# Tuning a minibinder against a LuxR-type domain protein

The target is an HTH luxR-type domain-containing protein from Bacteroidaceae, or possibly one domain of it.

Target sequence: MQTPIEFYNTPSGKVGYWKDNQSYTLSEKTVDIIEEVLTTVHDCYADAYKALEQCYIRSQQNKRYYHFLMASRFLRCNCGESDTLKWDLDRHGNVNIEQVHCPLRGSGDCRYEGIICLPQRSSVIKGRQLEVAELLAEGYSNQEIADLLYISINTVHNLIQQIKFKLRLDNTREIASWYNKTYGCV

Starting minibinder, 70 residues in three helices: SLEEFEKLSEEFKERAKKTVKSPADAEALKKEFVARGKKIYEAAKSSLSEDELHDFLQRIGYTGKWLASQ

The predicted pose of the binder on its target:
């Protein structure tokens, strides 16, 4: 099991992180961390993710740089000036985001105030899709899920396809893994 | 321009380690940093997007606050 990562704002204005008793700087080359951060934001903070896409749309064609800017902005906005953001990347959304001091709060200069910083939690998977994902994670077959939810097996299949599309996943094992990372116990 | 800011931030980080002896030293260092950072910001203002300017202002604020706490 991987220890949580602690993100913070550095004196040079870059995002740093503390992992395994060592300090690092977030950069375009730290792809694995950037993508795990963005996957969690996409899945659990959907409005913040859309805002981040809009912020850096001009860099969209340079995917690594674009994602680096998005992740950096999210982390910078939620670390504040003297706090750390502790994040268990193995468990999506297992991060306690609290209001932090930002030099621009209340100034009128930030059009994403309260959207990127202190973001509203909003799962991309809701309702029946979420019920199906939970039952997949508990090991039920598609027929068992249909029986438990009082729906046809064709409806279960369609819900699974919708989940795969929304989460950009290929199979039900990955849906179960996603659910356990997002809602499961360690 | 962001490159200029990064160089400025590293300069002041090193100065803070070596020269700050009192809270007054830290506050003076912060004031100098913010003033110079704002000059870089104003020079870059016409060439940056609103979100790039947001990043810049935010970095000035965070770094200045860190300097003052030294």
């Amino acid at each position: 099991m991987q220890t949580p990562i602690e993100f913070y704002n550095t004196p040079s204005g870059k995002v740093g992180y503390w992992k395994d008793n060592q300090s690092y700087t977030l950069s375009e080359k730290t792809v694995d961390i950037i993508e795990e951060v963005l996957t969690t934001v996409h899945d659990c903070y959907a409005d913040a993710y859309k805002a981040l896409e809009q912020c850096y749309i001009r860099s969209q064609q340079n995917k690594r740089y674009y994602h680096f800017l998005m992740a950096s902005r999210f982390l910078r906005c939620n670390c504040g000036e003297s706090d750390t953001l502790k994040w268990d990347l193995d468990r999506h959304g297992n991060v306690n985001i609290e209001q932090v001091h930002c030099p621009l709060r209340g100034s009128g200069d930030c059009r994403y105030e309260g959207i990127i910083c202190l973001p509203q939690r909003s799962s991309v998977i809701k309702g029946r899709q979420l019920e199906v994902a939970e039952l997949l994670a508990e090991g039920y077959s598609n027929q068992e899920i249909a029986d438990l939810l009082y729906i046809s097996i064709n409806t279960v299949h369609n819900l699974i396809q919708q989940i795969k599309f929304k989460l950009r996943l290929d199979n039900t094992r990955e849906i179960a893994s996603w659910y356990n990372k997002t809602y499961g116990c360690v | 321009s962001l490159e200029e800011f990064e160089k400025l931030s590293e300069e002041f980080k090193e100065r803070a380690k070596k020269t700050v002896k009192s809270p007054a030293d830290a506050e003076a260092l912060k004031k100098e940093f913010v003033a110079r950072g704002k000059k870089i910001y104003e020079a870059a203002k016409s060439s940056l997007s609103e979100d790039e300017l947001h990043d810049f202002l935010q970095r000035i604020g965070y770094t200045g606050k860190w300097l003052a706490s030294q």

The target's site combines a strand-and-loop segment from N9 to K14, helical residues including C55, Y56, R58, Y65, R73 and R76, and loop residues including H101 to L104 and D109 to R111.

All structures and outcomes here are computed rather than measured, with each predicted complex judged at its interface. Each candidate is made from the running best, initially the starting design, and compared with it. Substitutions always refer to the binder.

## Candidate 1

What happens with S9->F/E50->D/K65->S, spread over helices 1 and 3?

Prediction: The modelled interaction is about the same. The binder gains an aromatic ring, shortens an acid and loses a positive charge, but neither it nor the starting design can be placed reliably on the target. The start remains the running best.

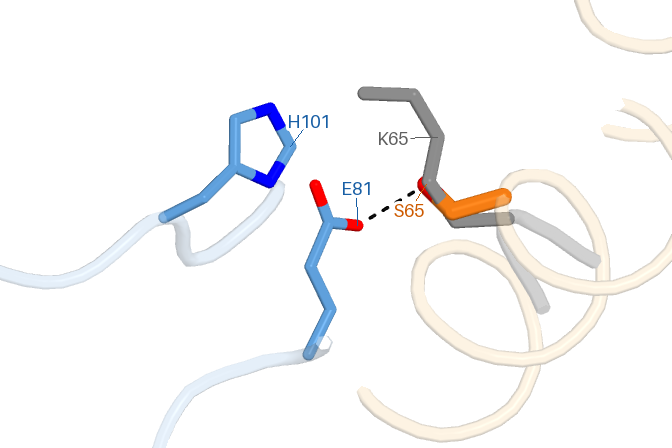
K65->S near target E81 and H101, with the old side chain gray, the new one orange and target residues blue. Only one of the repeated predictions is pictured each time, with dashes for its possible hydrogen bonds; a bond that most other predictions lack is treated as absent in the text.

## Candidate 2

What does K65->Q, in helix 3, do alone?

Prediction: It is predicted to be harmless, with no real gain, and is not kept. Glutamine offers a neutral amide in place of lysine's charge, and the binding mode stays uncertain.

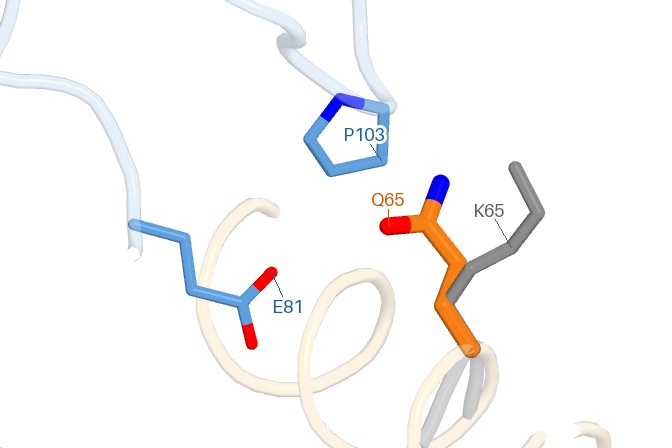
K65->Q near target E81 and P103, with the old binder overlaid on the new pose.

## Candidate 3

How does E6->V, in helix 1, fare?

Prediction: It is about level by the score, so the start stays. Exchanging this acid for a small hydrophobic side chain yields no dependable contacts to interpret.

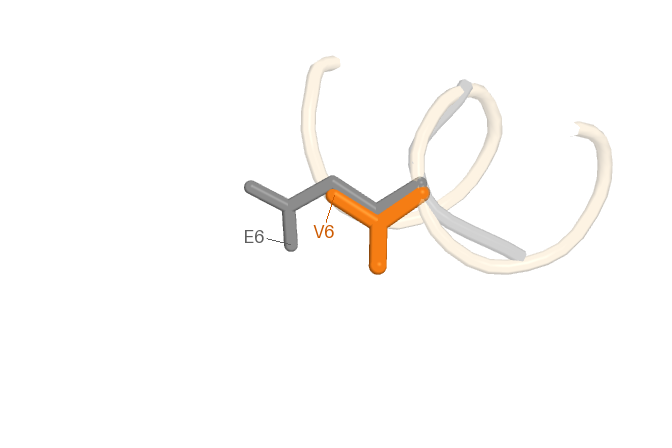
E6->V, with the old binder overlaid on the new pose and no target residue close enough to draw.

## Candidate 4

What follows from E6->R/Q58->P, in helices 1 and 3?

Prediction: The pair is expected to hurt and is dropped. Neither design docks convincingly, so contacts cannot say why. Proline lacks a backbone amide hydrogen and may disrupt helix 3, although the charge reversal at position 6 could also contribute.

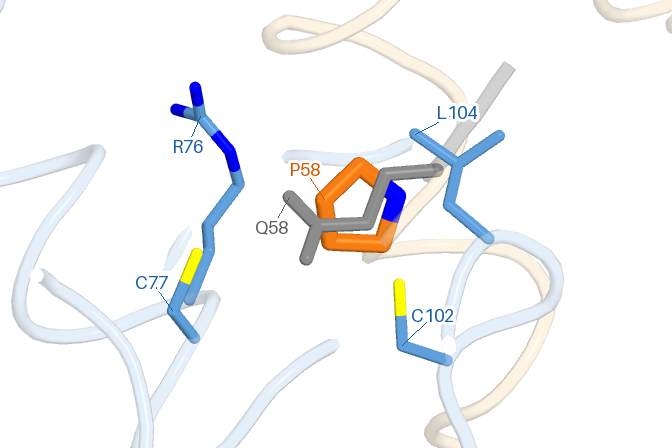
Q58->P near target R76, C77, C102 and L104.

## Candidate 5

What is the effect of E52->L, early in helix 3?

Prediction: The modelled interaction hardly changes, and E52 is retained. Leucine generally suits a helix, but trading charge for hydrophobic surface here leaves the binder's placement unresolved.

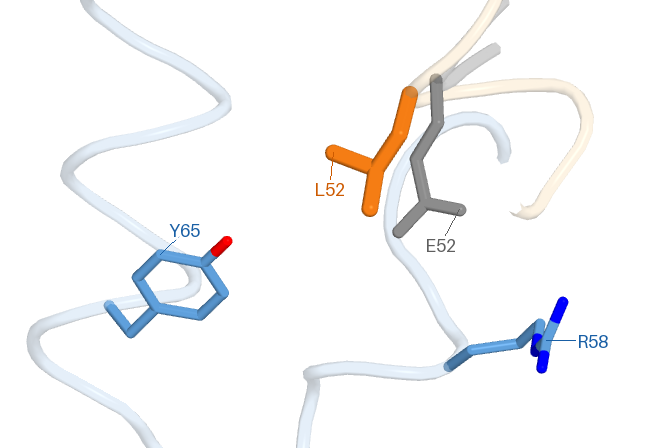
E52->L near target R58 and Y65.

## Candidate 6

How does L57->A/Y62->I, in helix 3, compare with the running best?

Prediction: It roughly ties by the score and is set aside. Both side chains become smaller, and position 62 loses its ring and hydroxyl, yet no trustworthy interface emerges.

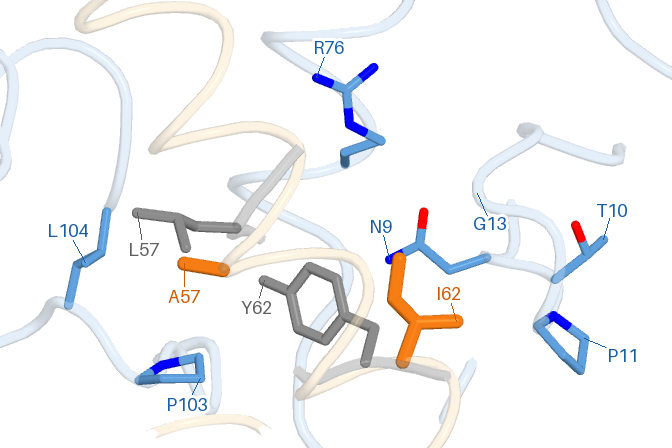
L57->A/Y62->I among target residues including N9, G13, R76, P103 and L104.

## Candidate 7

How does L57->K/Y62->I, in helix 3, fare?

Prediction: The modelled interaction gets stronger, and this becomes the running best. The binder now takes a defined position. Its K57 lies against target L104 and forms a salt bridge with target D109, while its I62 nestles against target N9, G13 and R76.

Only position 57 differs from candidate 6, so lysine is favored over alanine when I62 is present. It probably suits this loop by offering a hydrocarbon stem to the leucine and a positive tip to the aspartate. The contribution of I62 itself is not isolated.

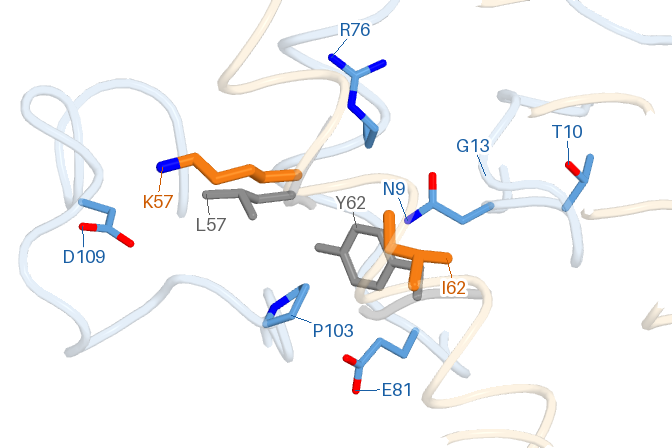
L57->K/Y62->I among target residues including N9, G13, R76, P103 and D109.

## Candidate 8

What happens with D55->G/T63->S, both in helix 3?

Prediction: The pair is predicted to be harmful and is discarded. In the running best, binder D55 forms salt bridges with target R73 and R76 and a hydrogen bond with target Y56. Binder T63 hydrogen-bonds to the backbone of target P11. After the substitutions, the placement becomes uncertain again.

Removing an acid from between arginines is a plausible cause, but glycine's flexibility or the loss of threonine's methyl group may also matter.

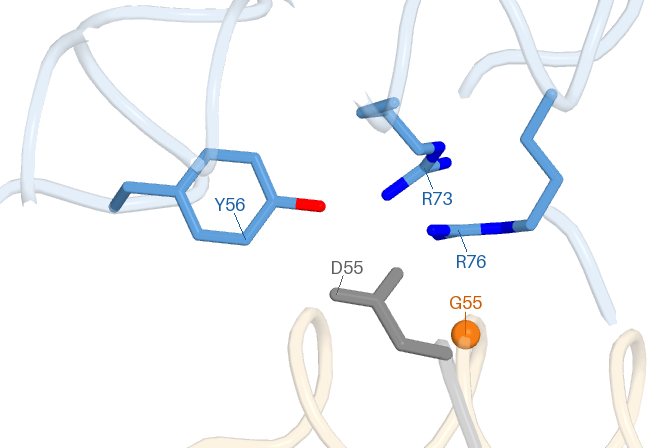
D55->G near target Y56, R73 and R76.

## Candidate 9

What does K13->V do in helix 1?

Prediction: It is expected to help and is carried forward. Lysine touches target P11, whereas valine rests against both P11 and S12. A compact, branched side chain may fit this small loop more snugly.

Other contacts adjust and may share in the gain. Binder E10 takes over from E6 in a salt bridge with target K14. Binder R59 loses a hydrogen bond to the backbone of target S12 and moves against the like-charged target R76.

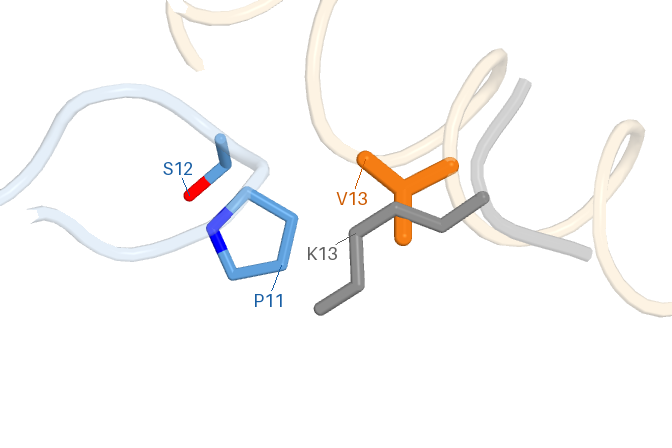
K13->V near target P11 and S12.

## Candidate 10

What is the effect of D55->N/R59->N, in helix 3?

Prediction: The modelled interaction gets much weaker, and candidate 9 remains the running best. Binder N55 hydrogen-bonds to target R76 but lacks aspartate's salt bridges with R73 and R76 and its bond to Y56. Binder N59 keeps the hydrogen bond to the backbone of target G13 and removes a positive charge near target R76.

The binder also shifts, and its S9 and V13 lose contact with target S12. Together with candidate 8, this suggests that the charge at position 55 matters, though neither candidate changes that position alone.

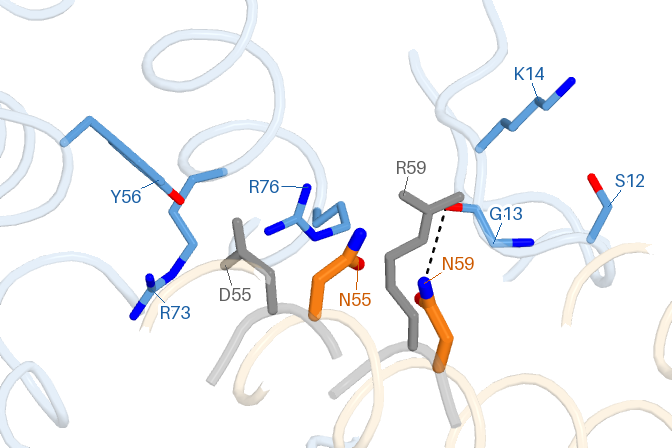
D55->N/R59->N among target residues including G13, Y56, R73 and R76.

## Candidate 11

What follows from D51->G, near the start of helix 3?

Prediction: It is superior by the score and becomes the running best. Aspartate touches target C55 and forms a salt bridge with target R111. Glycine gives up that bridge and makes a backbone-to-backbone hydrogen bond with C55.

Nearby, binder E52 exchanges a salt bridge with target R58 for a hydrogen bond and packing with target Y65, and binder D55 settles against target R76. Having no side chain probably lets this end of the helix approach more closely, outweighing the lost charge pairs.

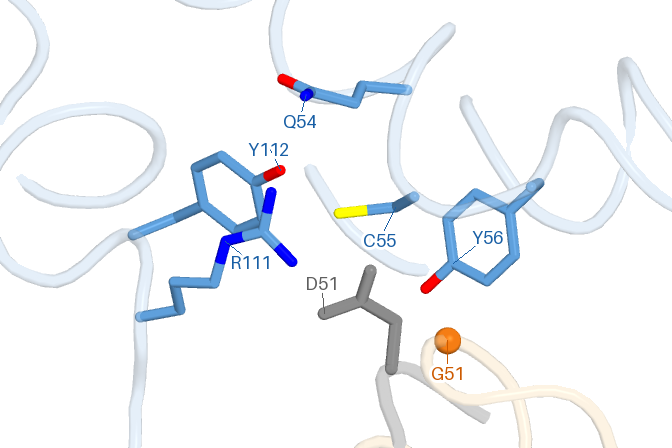
D51->G near target Q54, C55, Y56, R111 and Y112.

## Candidate 12

How does S49->D/R59->Y/G61->L, in helix 3 and the preceding loop, fare?

Prediction: It is inferior by the score and is not kept. Binder D49 touches target R58, as serine does. Binder Y59 hydrogen-bonds to target R76 instead of the G13 backbone. Binder L61 lies against target P103 and L104, where glycine only grazes P103.

Meanwhile, binder E10 loses its bridge to target K14, and binder V13 leaves target P11 and S12. Added bulk on helix 3 may lift helix 1 away, but no single substitution can be blamed.

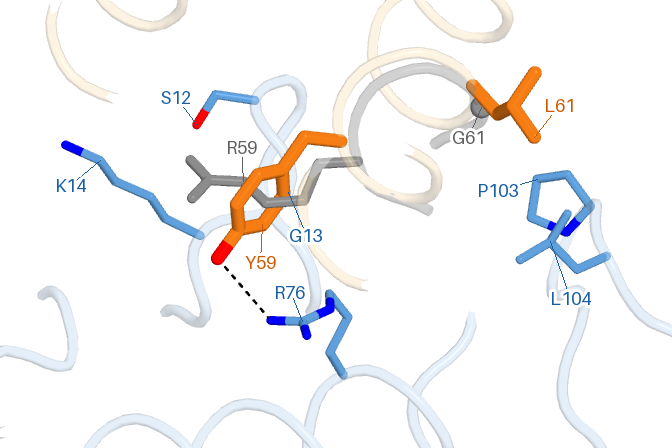
R59->Y/G61->L among target residues including G13, R76, P103 and L104.

## Candidate 13

What does L67->I do, late in helix 3?

Prediction: It is predicted to be harmless but brings no clear benefit, so L67 stays. Neither isomer makes lasting contact with the target. Binder E52 loses its packing against target Y65 at no evident cost.

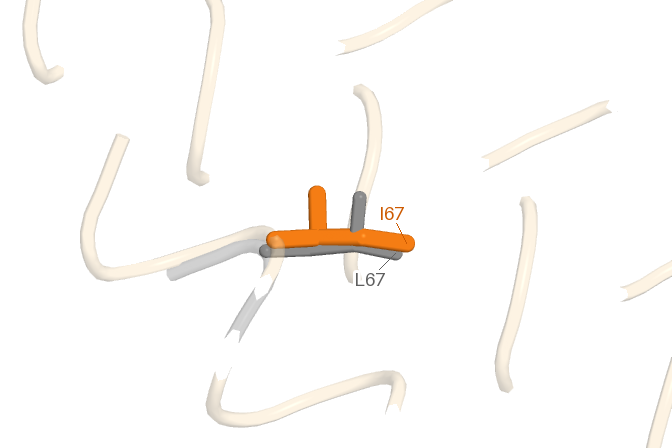
L67->I, with no target residue close enough to draw.

## Candidate 14

What happens with K17->R, in helix 1?

Prediction: The modelled interaction is essentially unchanged, and K17 is retained. Lysine has no consistent partner, and arginine merely brushes target P11. Keeping the same charge at the rim of the interface seems to matter little.

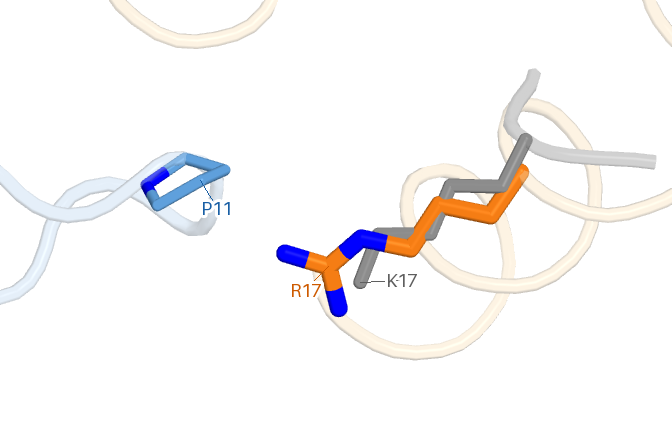
K17->R near target P11.

## Candidate 15

What is the effect of G51->R, near the start of helix 3?

Prediction: It is expected to hurt greatly, and candidate 11 remains the running best. Arginine hydrogen-bonds to target Y112 and the C55 backbone and lies against C55 and Y56. However, it gives up glycine's backbone-to-backbone bond and brings positive charge close to target R111.

Elsewhere, binder E52 loses its hydrogen bond to target Y65, and binder E10 its bridge to target K14. Repulsion and crowding probably outweigh the added contacts.

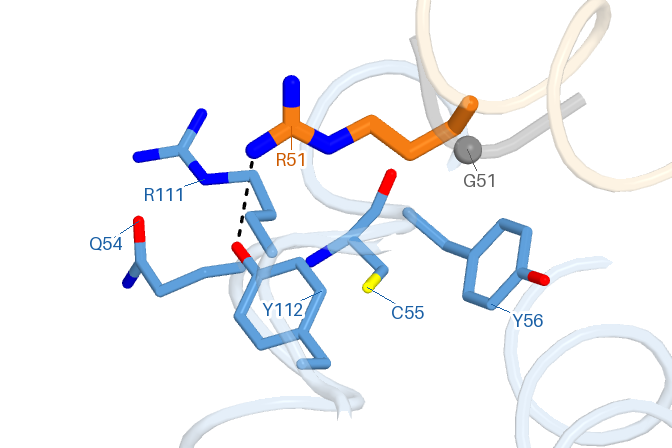
G51->R near target Q54, C55, Y56, R111 and Y112.

## Candidate 16

What follows from I40->L/S49->I/K65->R, in helix 2, the following loop and helix 3?

Prediction: The combination is predicted to be helpful and is kept. Binder I49 reaches target Y56 as well as R58, offering more nonpolar surface than serine. Binder R65 hydrogen-bonds to the backbone of target H101 and rests against P103, whereas lysine scarcely reaches H101. Position 40 has no lasting target contact before or after.

Binder K57 recovers its bridge to target D109, which has lapsed in the running best, and binder Q58 gains contact with target L104. Binder T63 loses a bond to the target's G13 backbone. Positions 49 and 65 are plausible contributors, but the effects cannot be separated.

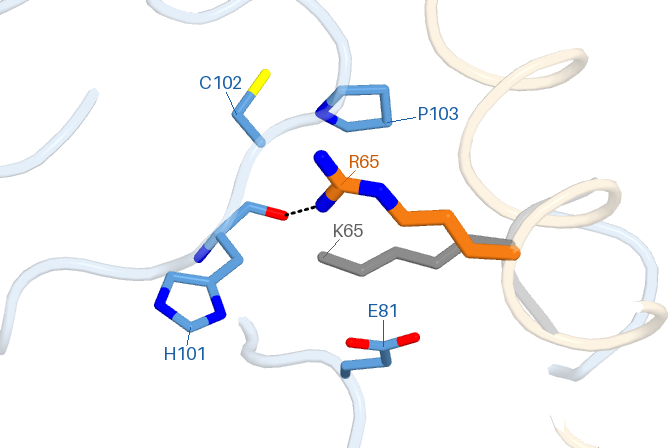
K65->R near target E81, H101, C102 and P103.

## The resulting design

Candidate 16 is the overall best, far superior to the start by the score and with a confidently predicted interface. It carries K13->V/I40->L/S49->I/D51->G/L57->K/Y62->I/K65->R.

Final sequence: SLEEFEKLSEEFVERAKKTVKSPADAEALKKEFVARGKKLYEAAKSSLIEGELHDFKQRIGITGRWLASQ

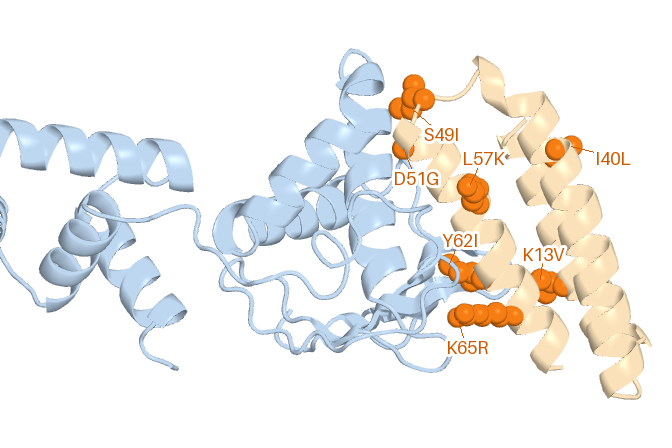
The whole final complex, with the target pale blue, the binder pale orange and side chains that differ from the start as orange spheres.

## What this target wants

The predictions favor an interface carried by helix 3, with charges matched locally: acidic D55 facing target R73 and R76, and basic K57 facing target D109. Binder H54 and Q58 add hydrogen bonds to target R73 and R76 respectively, and binder E50 pairs with target R111. At binder position 51, glycine is preferred, allowing a backbone bond to target C55, while neighboring E52 bonds to target Y65.

Around this center, the best model places branched nonpolar side chains: V13 against target P11 and S12, I49 against target Y56 and R58, and I62 against target N9, R76 and P103. Of these, only V13 is tested alone. The binder's hydrogen-bond donors R59, T63 and R65 reach the target backbone at G13, P11 and H101.

The predictions most strongly disfavor arginine at binder position 51 and neutralizing D55 and R59 together. They also weigh against combinations that strip away the D55 side chain, put proline within helix 3, or place tyrosine and leucine at 59 and 61 at the expense of helix 1 contacts.